# Swapping side chains against a bacterial zinc-dependent peptidase

Backbone hydrogen bonds can hold one strand against another, but almost any sequence can offer them. Recognition also requires side chains that suit their surroundings. On the bacterial zinc-dependent peptidase considered here, those surroundings mix aromatic rings, acids and bases along an exposed strand and its neighboring loops.

Target sequence, possibly one domain of the protein: MLTEENKICVYLIGEKDSTLVKDQLPGLESIFNRKIKVDKLEMDLNFAYHPRREQYHSSAILEKLKTMKSKECERLLAIVGVDLYVPELNFVFGEADFQTKVAVVSITRLGQEFYGLPENKLLFLERVKKEVVHELGHTYGLPHCPDPGCVMHFSNSLRDTDLKSYFFCVNCKKKLKLKDR

Starting minibinder, 64 residues: MREGLYRHGVRRPTPEERERIRALARELKDRPPDERRALIAENPDLLANIGDPDDPELRYPALV

The two are predicted to dock like this:
């Protein structure tokens, strides 16, 4: 019998690197004390495309995702293979909505290949884990953290992402436990 | 902008950062491929800011 269990649902939108990413996400279950269910999803993102920026509006994608969230999913996170923006930023790694518990993560800029550098799958996967944990933390209401080693630290570059861990610092763990109630 | 939205990404470049990105882009344009890769590896923070939405000439995919 299916129940209203507290699970995190992750949709992989697109085909690139989906198996590799899917294999890494269950390792994050202990961070949130939640089951993580990963499924592929085909979704046309053209409604969010901005032709002049050649990017996709992450907030518009979030609006679409919240209409798709089922009762079985406490939280919904989509991983997309397209470059994301919001008007005030050059690009986004991700965006989260605390009210609706929906988030989106782009892997487009996390790969070395985007920058013309040699492929590094291990580095790519570490970056994906950090961004996924970061956006999920926001769905629990965690703000950005001033500790540059904390996954909740605001990354203004990939260097900032590479310097932090994918774990919450002590203070953010404490906040997470209070908000989990 | 709605309450409870959190955004995680790279801020738009300052005028000074934009000029450094332009200088780097000109240097990459004139370099052989091996030297371009080395220069990119040395400047990941500046290259993360390539893609100024107001300047198509600075969009990073042009280096791919």
């Amino acid at each position: 019998m299916l129940t209203e269990e507290n699970k995190i649902c992750v949709y992989l939108i697109g085909e690139k690197d989906s198996t590799l990413v899917k294999d890494q996400l269950p390792g994050l279950e202990s961070i949130f004390n939640r089951k993580i269910k990963v499924d592929k999803l085909e979704m046309d993102l053209n409604f969010a495309y901005h032709p002049r920026r050649e990017q996709y509006h992450s907030s518009a994608i979030l609006e679409k995702l919240k209409t798709m969230k089922s009762k079985e999913c406490e939280r919904l996170l989509a991983i997309v293979g397209v470059d994301l923006y919001v008007p005030e930023l050059n690009f986004v790694f991700g965006e989260a909505d605390f009210q609706t518990k929906v988030a989106v993560v782009s892997i487009t800029r996390l790969g070395q290949e985007f920058y013309g550098l040699p492929e590094n799958k291990l580095l790519f996967l570490e970056r994906v884990k950090k961004e996924v944990v970061h956006e999920l933390g926001h769905t629990y209401g965690l703000p950005h953290c001033p500790d540059p080693g904390c996954v909740m630290h605001f990354s203004n570059s990939l260097r900032d992402t590479d310097l932090k861990s994918y774990f919450f610092c002590v203070n953010c763990k404490k906040k997470l436990k209070l908000k989990d109630r | 902008m709605r309450e409870g939205l959190y955004r995680h990404g790279v801020r738009r470049p300052t005028p000074e950062e934009r000029e450094r990105i332009r200088a780097l882009a000109r240097e990459l344009k004139d370099r052989p491929p091996d030297e371009r890769r080395a220069l990119i590896a040395e400047n990941p923070d500046l290259l993360a800011n390539i893609g100024d939405p107001d300047d198509p000439e600075l969009r990073y995919p042009a280096l791919v």

All structures and binding outcomes here come from computation, not measurement. The binder lays a strand along target residues 90–96, while its second helix and the following loop meet nearby surfaces. Each candidate is compared with the baseline, the best design up to that point. Swaps always refer to the binder.

## Leu5Met/Tyr6Asp/Arg11Leu/Arg59Lys

In the binder's strand, Leu5 rests on target Asp97 and Tyr6 on His138 and Pro143. In its loops, Arg11 touches target Phe154 and Asn156, and Arg59 touches Arg52 and Arg53. Predicted affinity falls, and the starting design remains the baseline. No reliable pose emerges, so the loss cannot be traced to one swap.

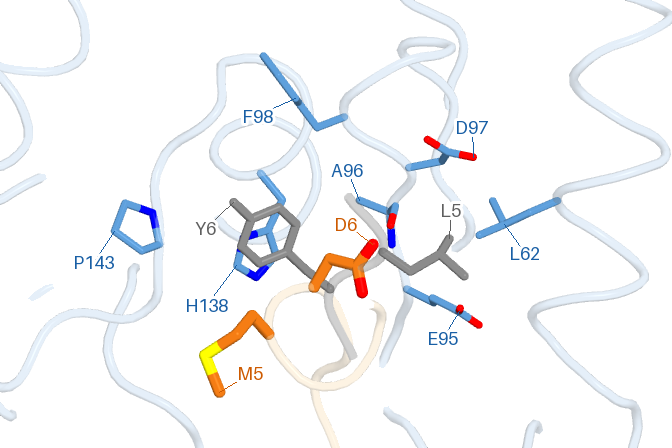
Tyr6Asp and Leu5Met near target Asp97, His138 and Pro143, with old side chains gray, new ones orange and target residues blue. These views use one predicted model apiece and draw its polar contacts as dashes; the description keeps to bonds found in a majority of the models.

## Pro44Arg

Pro44, in the second helix, has no persistent target contact. With arginine, computed binding goes up, and the swap is kept. Arg44 makes no lasting contact either, but neighboring Asp45 gains a salt bridge to target Arg159. Removing proline's backbone constraint may let the helix settle differently.

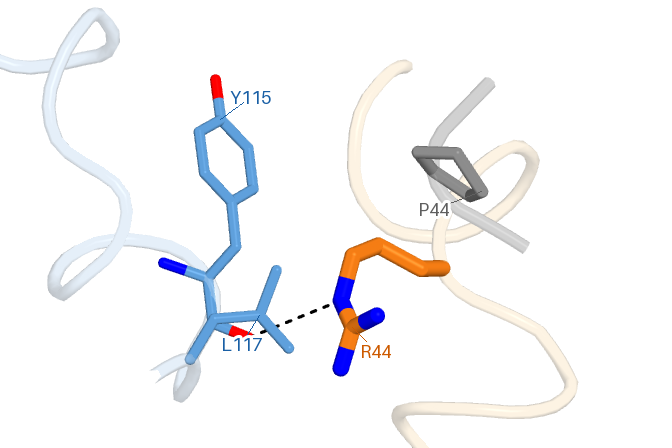
Pro44Arg with target Tyr115 and Leu117.

## Val10Met

Val10 pairs its backbone with target Asn90 and Phe91 and packs against Phe91, Phe93 and Asn156. The modelled interaction gets weaker, so valine stays. Methionine preserves the pairing but trades Phe93 for Ser157. A short, branched side chain probably fits these rings better than a long, flexible one.

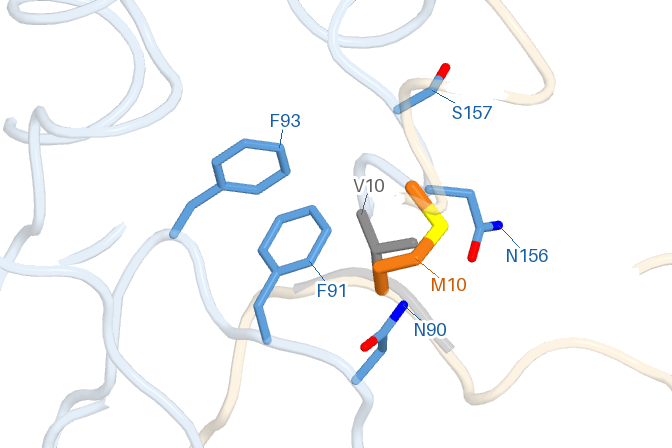
Val10Met beside target Phe91, Phe93 and Ser157.

## His8Thr/Arg12Trp/Asp45Glu/Asn49Glu

Strand residue His8 hydrogen-bonds to target Glu131 and Ser155 and touches His134 and Phe154. Loop residue Arg12 contacts target Pro87 and Leu89, while helical Asp45 and Asn49 engage Arg159 and Asn90, respectively.

Computed binding goes down, and all four swaps are dropped. Thr8 bonds to target His134 and Glu135 instead, Trp12 spreads over Arg53 and residues 87–90, Glu45 loses the salt bridge, and Glu49 moves to Ser157. The new contacts apparently fail to replace the old, though no swap is isolated.

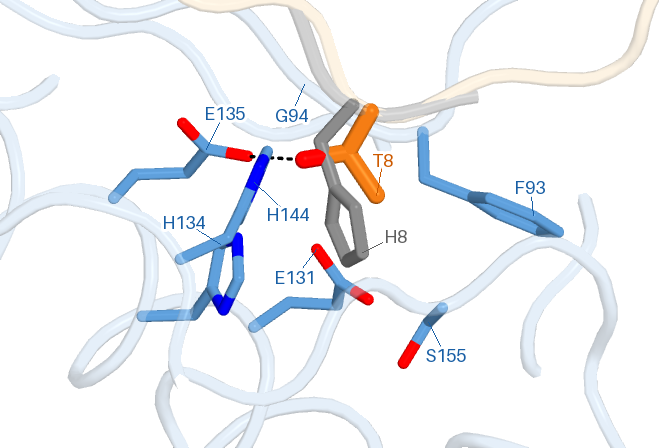
His8Thr among target Glu131, His134, Glu135 and Ser155.

## Tyr6Met/Pro53Leu

Tyr6 lies against target His138 and Pro143, and the binder's loop residue Pro53 against target Arg53. Predicted affinity falls, leaving the baseline unchanged. Met6 retains His138 but misses Pro143, Leu53 finds no stable partner, and binder residues 50 and 51 lose backbone bonds to target Asn90. Either swap could be responsible.

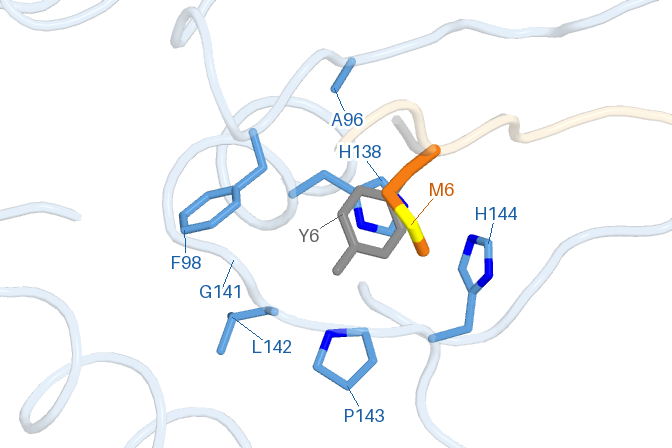
Tyr6Met near target His138 and Pro143.

## Asp45Glu/Ile50Phe/Pro53Leu/Asp54Glu

In the helix, Asp45 pairs with target Arg159, and Ile50 bonds through its backbone to Asn90. In the loop, Pro53 touches target Arg53, and the Asp54 backbone bonds to Arg52.

The modelled interaction gets stronger, and all four swaps enter the baseline. Glu45 now rests on target Ser157, Phe50 and Leu53 only graze Asn90, and Glu54 has no consistent contact. Binder Asn49 gains contacts with target Asn156 and Ser157, suggesting a repositioned helix, but the contacts do not readily explain the gain.

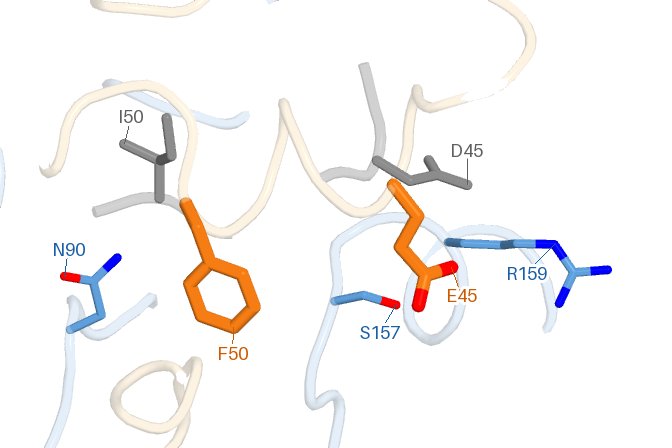
Asp45Glu and Ile50Phe with target Asn90, Ser157 and Arg159.

## Leu46Phe/Leu53Arg

Helical Leu46 makes no regular target contact, and Leu53 only brushes target Asn90. Predicted affinity rises, and both swaps are carried forward. Phe46 still lacks a partner. Binder Arg53 bonds to the backbone of target Arg53 and packs against Gln55 and Asn90, despite the like charge of nearby Arg109. A long polar side chain plausibly suits this patch, although Phe46 may contribute indirectly.

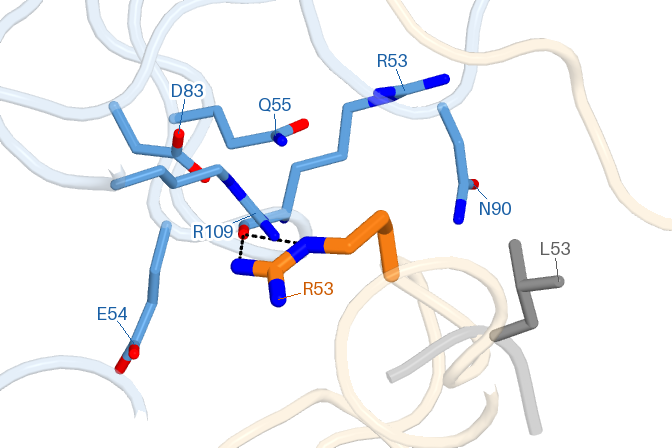
Leu53Arg near target Arg53, Gln55, Asn90 and Arg109, with the old binder laid onto the new pose.

## Tyr6Glu

Tyr6 still pairs its backbone with target Ala96 and covers His138 and Pro143. This single swap sends computed binding down and is discarded. Glutamate keeps Ala96 and His138 but loses Pro143. A narrow, charged side chain is probably a poor substitute for a flat ring here.

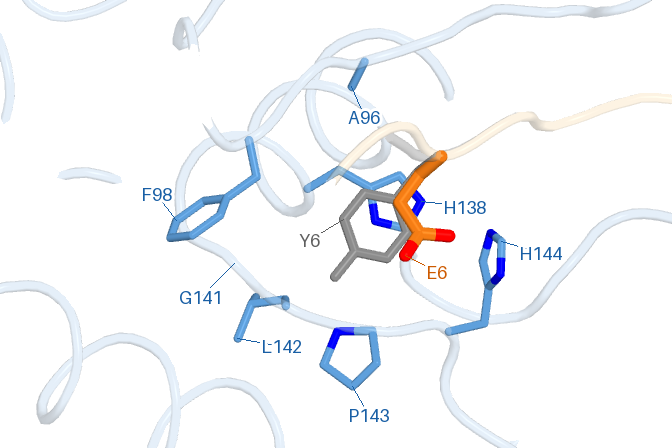
Tyr6Glu beside target Ala96, His138 and Pro143.

## Met1Arg/Glu3Phe/Arg11Val/Asn49Gln

Met1 has no settled contact, Glu3 grazes target Gln99, and Arg11 now just brushes Leu89 and Asn90. Asn49 bonds through its backbone to target Asn90 and packs on Phe91. Predicted affinity falls sharply, and the baseline stands. The pose is too uncertain to interpret. Both candidates that replace Arg11 lack a dependable pose, but each carries other swaps.

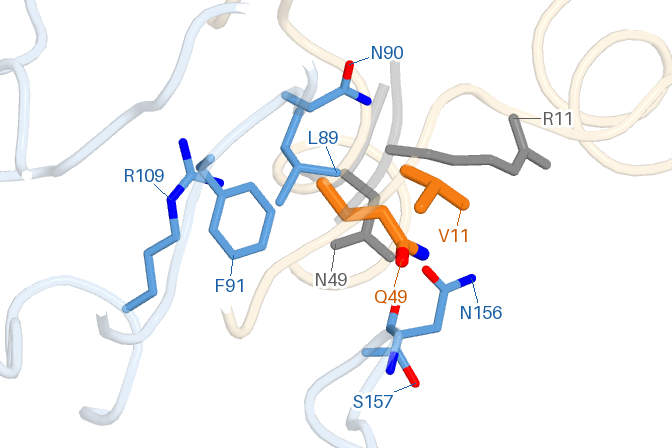
Asn49Gln and Arg11Val near target Leu89, Asn90 and Phe91.

## Glu3Ile

Glu3, in the opening loop, makes only glancing contact with target Gln99. The modelled interaction weakens, so glutamate is retained. Ile3 gains a backbone bond to Gln99, while binder Tyr60 loses one to target Phe114. These changes offer no clear explanation.

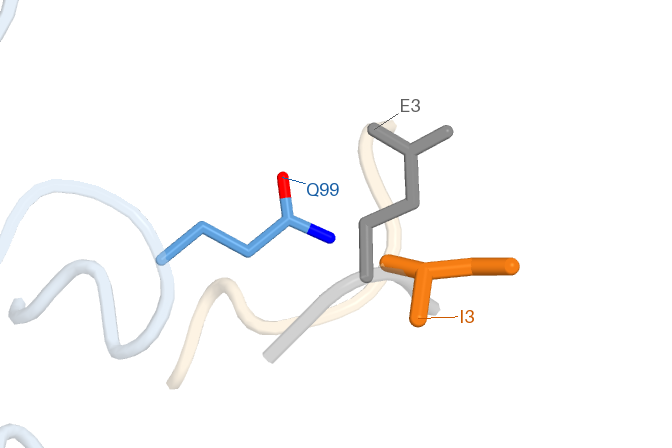
Glu3Ile next to target Gln99.

## His8Phe/Glu45Leu/Glu54Asp/Tyr60His

His8 bonds to target Glu131 and Ser155, and Glu45 skims residues 157–159. Binder Glu54 now forms a salt bridge with target Arg53, and loop residue Tyr60 contacts Phe114.

Computed binding goes down steeply, and the set is rejected. Phe8 occupies the histidine's site without its side-chain hydrogen bonds, and His60 loses steady contact. Leu45 meets target Tyr115, and Asp54 pairs with Arg52. Leaving target Glu131 without its histidine partner is a plausible cost, but the four effects cannot be separated.

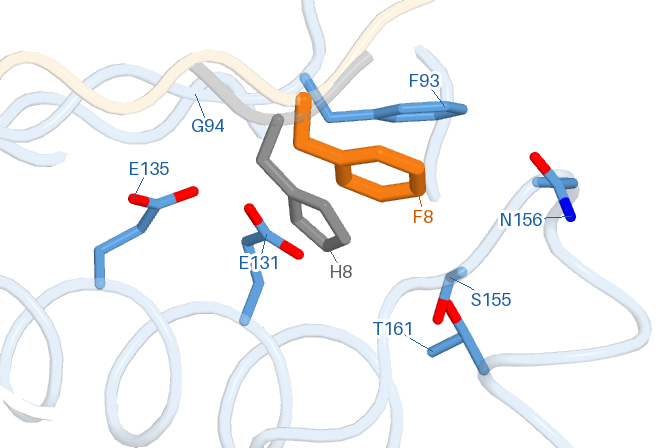
His8Phe among target Phe93, Glu131 and Ser155.

## Arg53Glu

Binder Arg53 touches target Arg53, Gln55 and Asn90, close to Arg109. Reversing its charge strengthens the modelled interaction, and this candidate becomes the baseline. Glu53 keeps the Gln55 and Asn90 packing, adds a backbone bond to Asn90, and forms a salt bridge with Arg109. Turning repulsion into attraction likely outweighs its proximity to target Asp83.

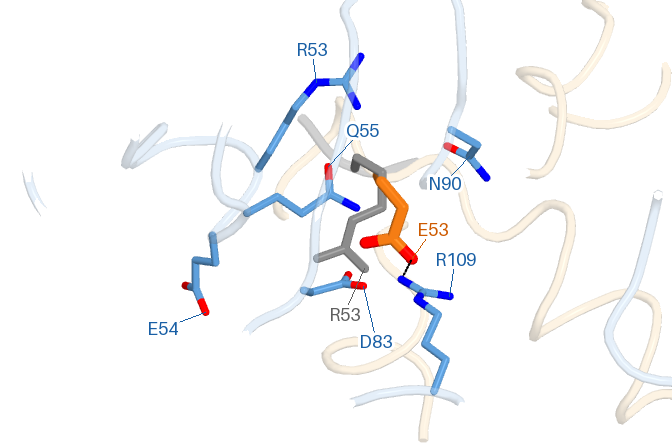
Arg53Glu with target Gln55, Asp83, Asn90 and Arg109.

## Arg7Lys

Strand residue Arg7 packs on target Val86, hydrogen-bonds to Ser59, and forms salt bridges with Glu88 and Glu95. Predicted affinity is essentially unchanged, and arginine stays. Lysine keeps the packing and the Glu88 bridge but gives up the Ser59 bond and Glu95 bridge. A long, positive side chain seems sufficient.

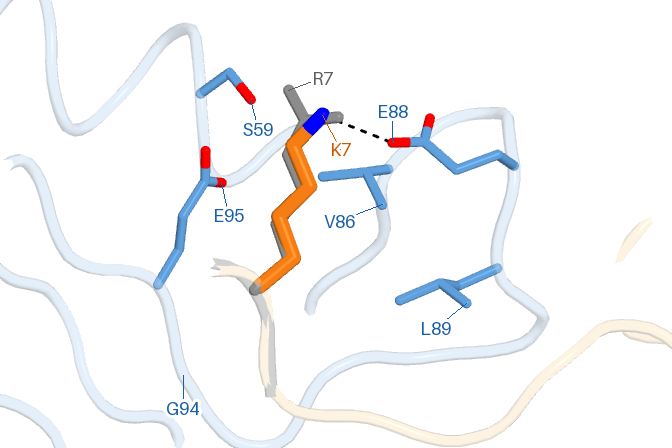
Arg7Lys near target Ser59, Val86, Glu88 and Glu95.

## Arg59Ser

Loop residue Arg59 rests on target Arg53 and forms a salt bridge with target Glu54. Computed binding holds about level, and the swap is not adopted. Serine keeps neither contact, suggesting that this ion pair adds little, perhaps because water solvates the separate charges almost as well.

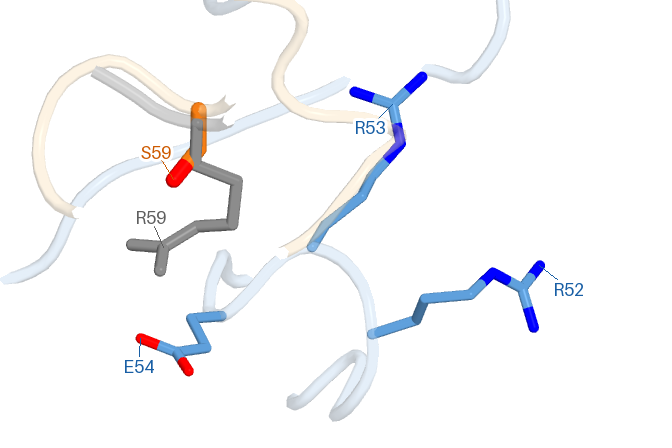
Arg59Ser beside target Arg52, Arg53 and Glu54.

## Tyr6Phe

Tyr6 presents its ring to target His138 and Pro143. Without the hydroxyl, the modelled interaction is about as strong, and the baseline keeps tyrosine. Phe6 holds His138 and touches Leu142 in place of Pro143. Alongside the glutamate result, this suggests that the ring matters more than the hydroxyl or the particular Pro143 contact.

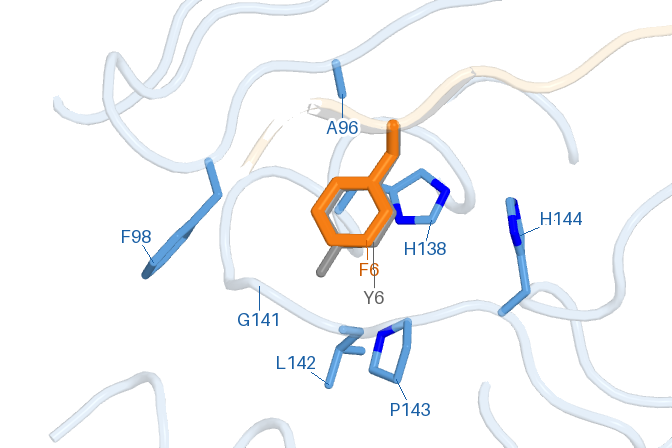
Tyr6Phe against target His138, Leu142 and Pro143.

## Arg7Tyr/Pro56Trp

Arg7 engages target Ser59, Glu88 and Glu95, while loop residue Pro56 packs on Arg52. Predicted affinity falls a long way, and neither swap is kept. Tyr7 touches both glutamates but cannot form salt bridges, and Trp56 finds no lasting contact. Losing the charge that lysine preserved is a likely cause, though removing proline may also disturb the loop.

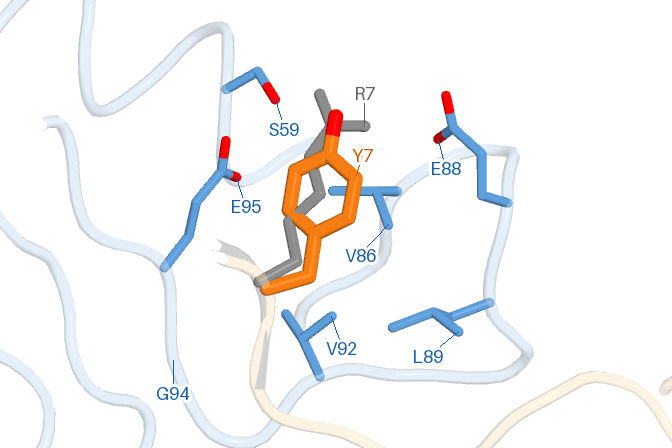
Arg7Tyr among target Val86, Glu88, Leu89 and Glu95.

## The resulting design

The best design is the baseline established by Arg53Glu. Relative to the start it carries Pro44Arg/Asp45Glu/Leu46Phe/Ile50Phe/Pro53Glu/Asp54Glu, with far higher predicted affinity and a confidently modelled interface.

Final sequence: MREGLYRHGVRRPTPEERERIRALARELKDRPPDERRALIAENREFLANFGDEEDPELRYPALV

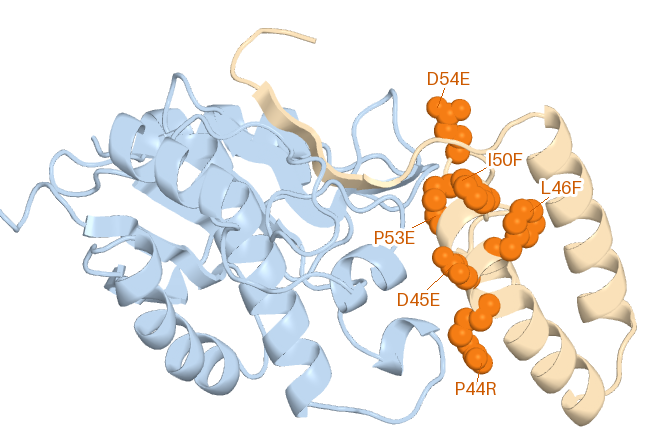
The whole final complex, with the target pale blue, the binder pale orange and side chains that differ from the start as orange spheres.

## What this target wants from a binder

The predictions favor a strand paired with the target's own, carrying an aromatic ring at binder position 6 against target His138, a long positive side chain at 7 near Glu88 and Glu95, and compact valine at 10 against Phe91 and Phe93. Histidine at 8 appears suited to target Glu131 and Ser155, although it is only ever replaced alongside other residues.

Beyond the strand, they favor arginine over proline at binder position 44 and glutamate at 53, facing target Arg109. In the final model, binder Glu45 and Glu54 also pair with target Arg159 and Arg53, and Tyr60 packs on Phe114 and Tyr115, but their individual contributions are untested. Position 59 tolerates serine.

The predictions argue against glutamate at 6, methionine at 10 and isoleucine at 3, and less directly against removing the charge at 7 or the hydrogen-bonding side chain at 8.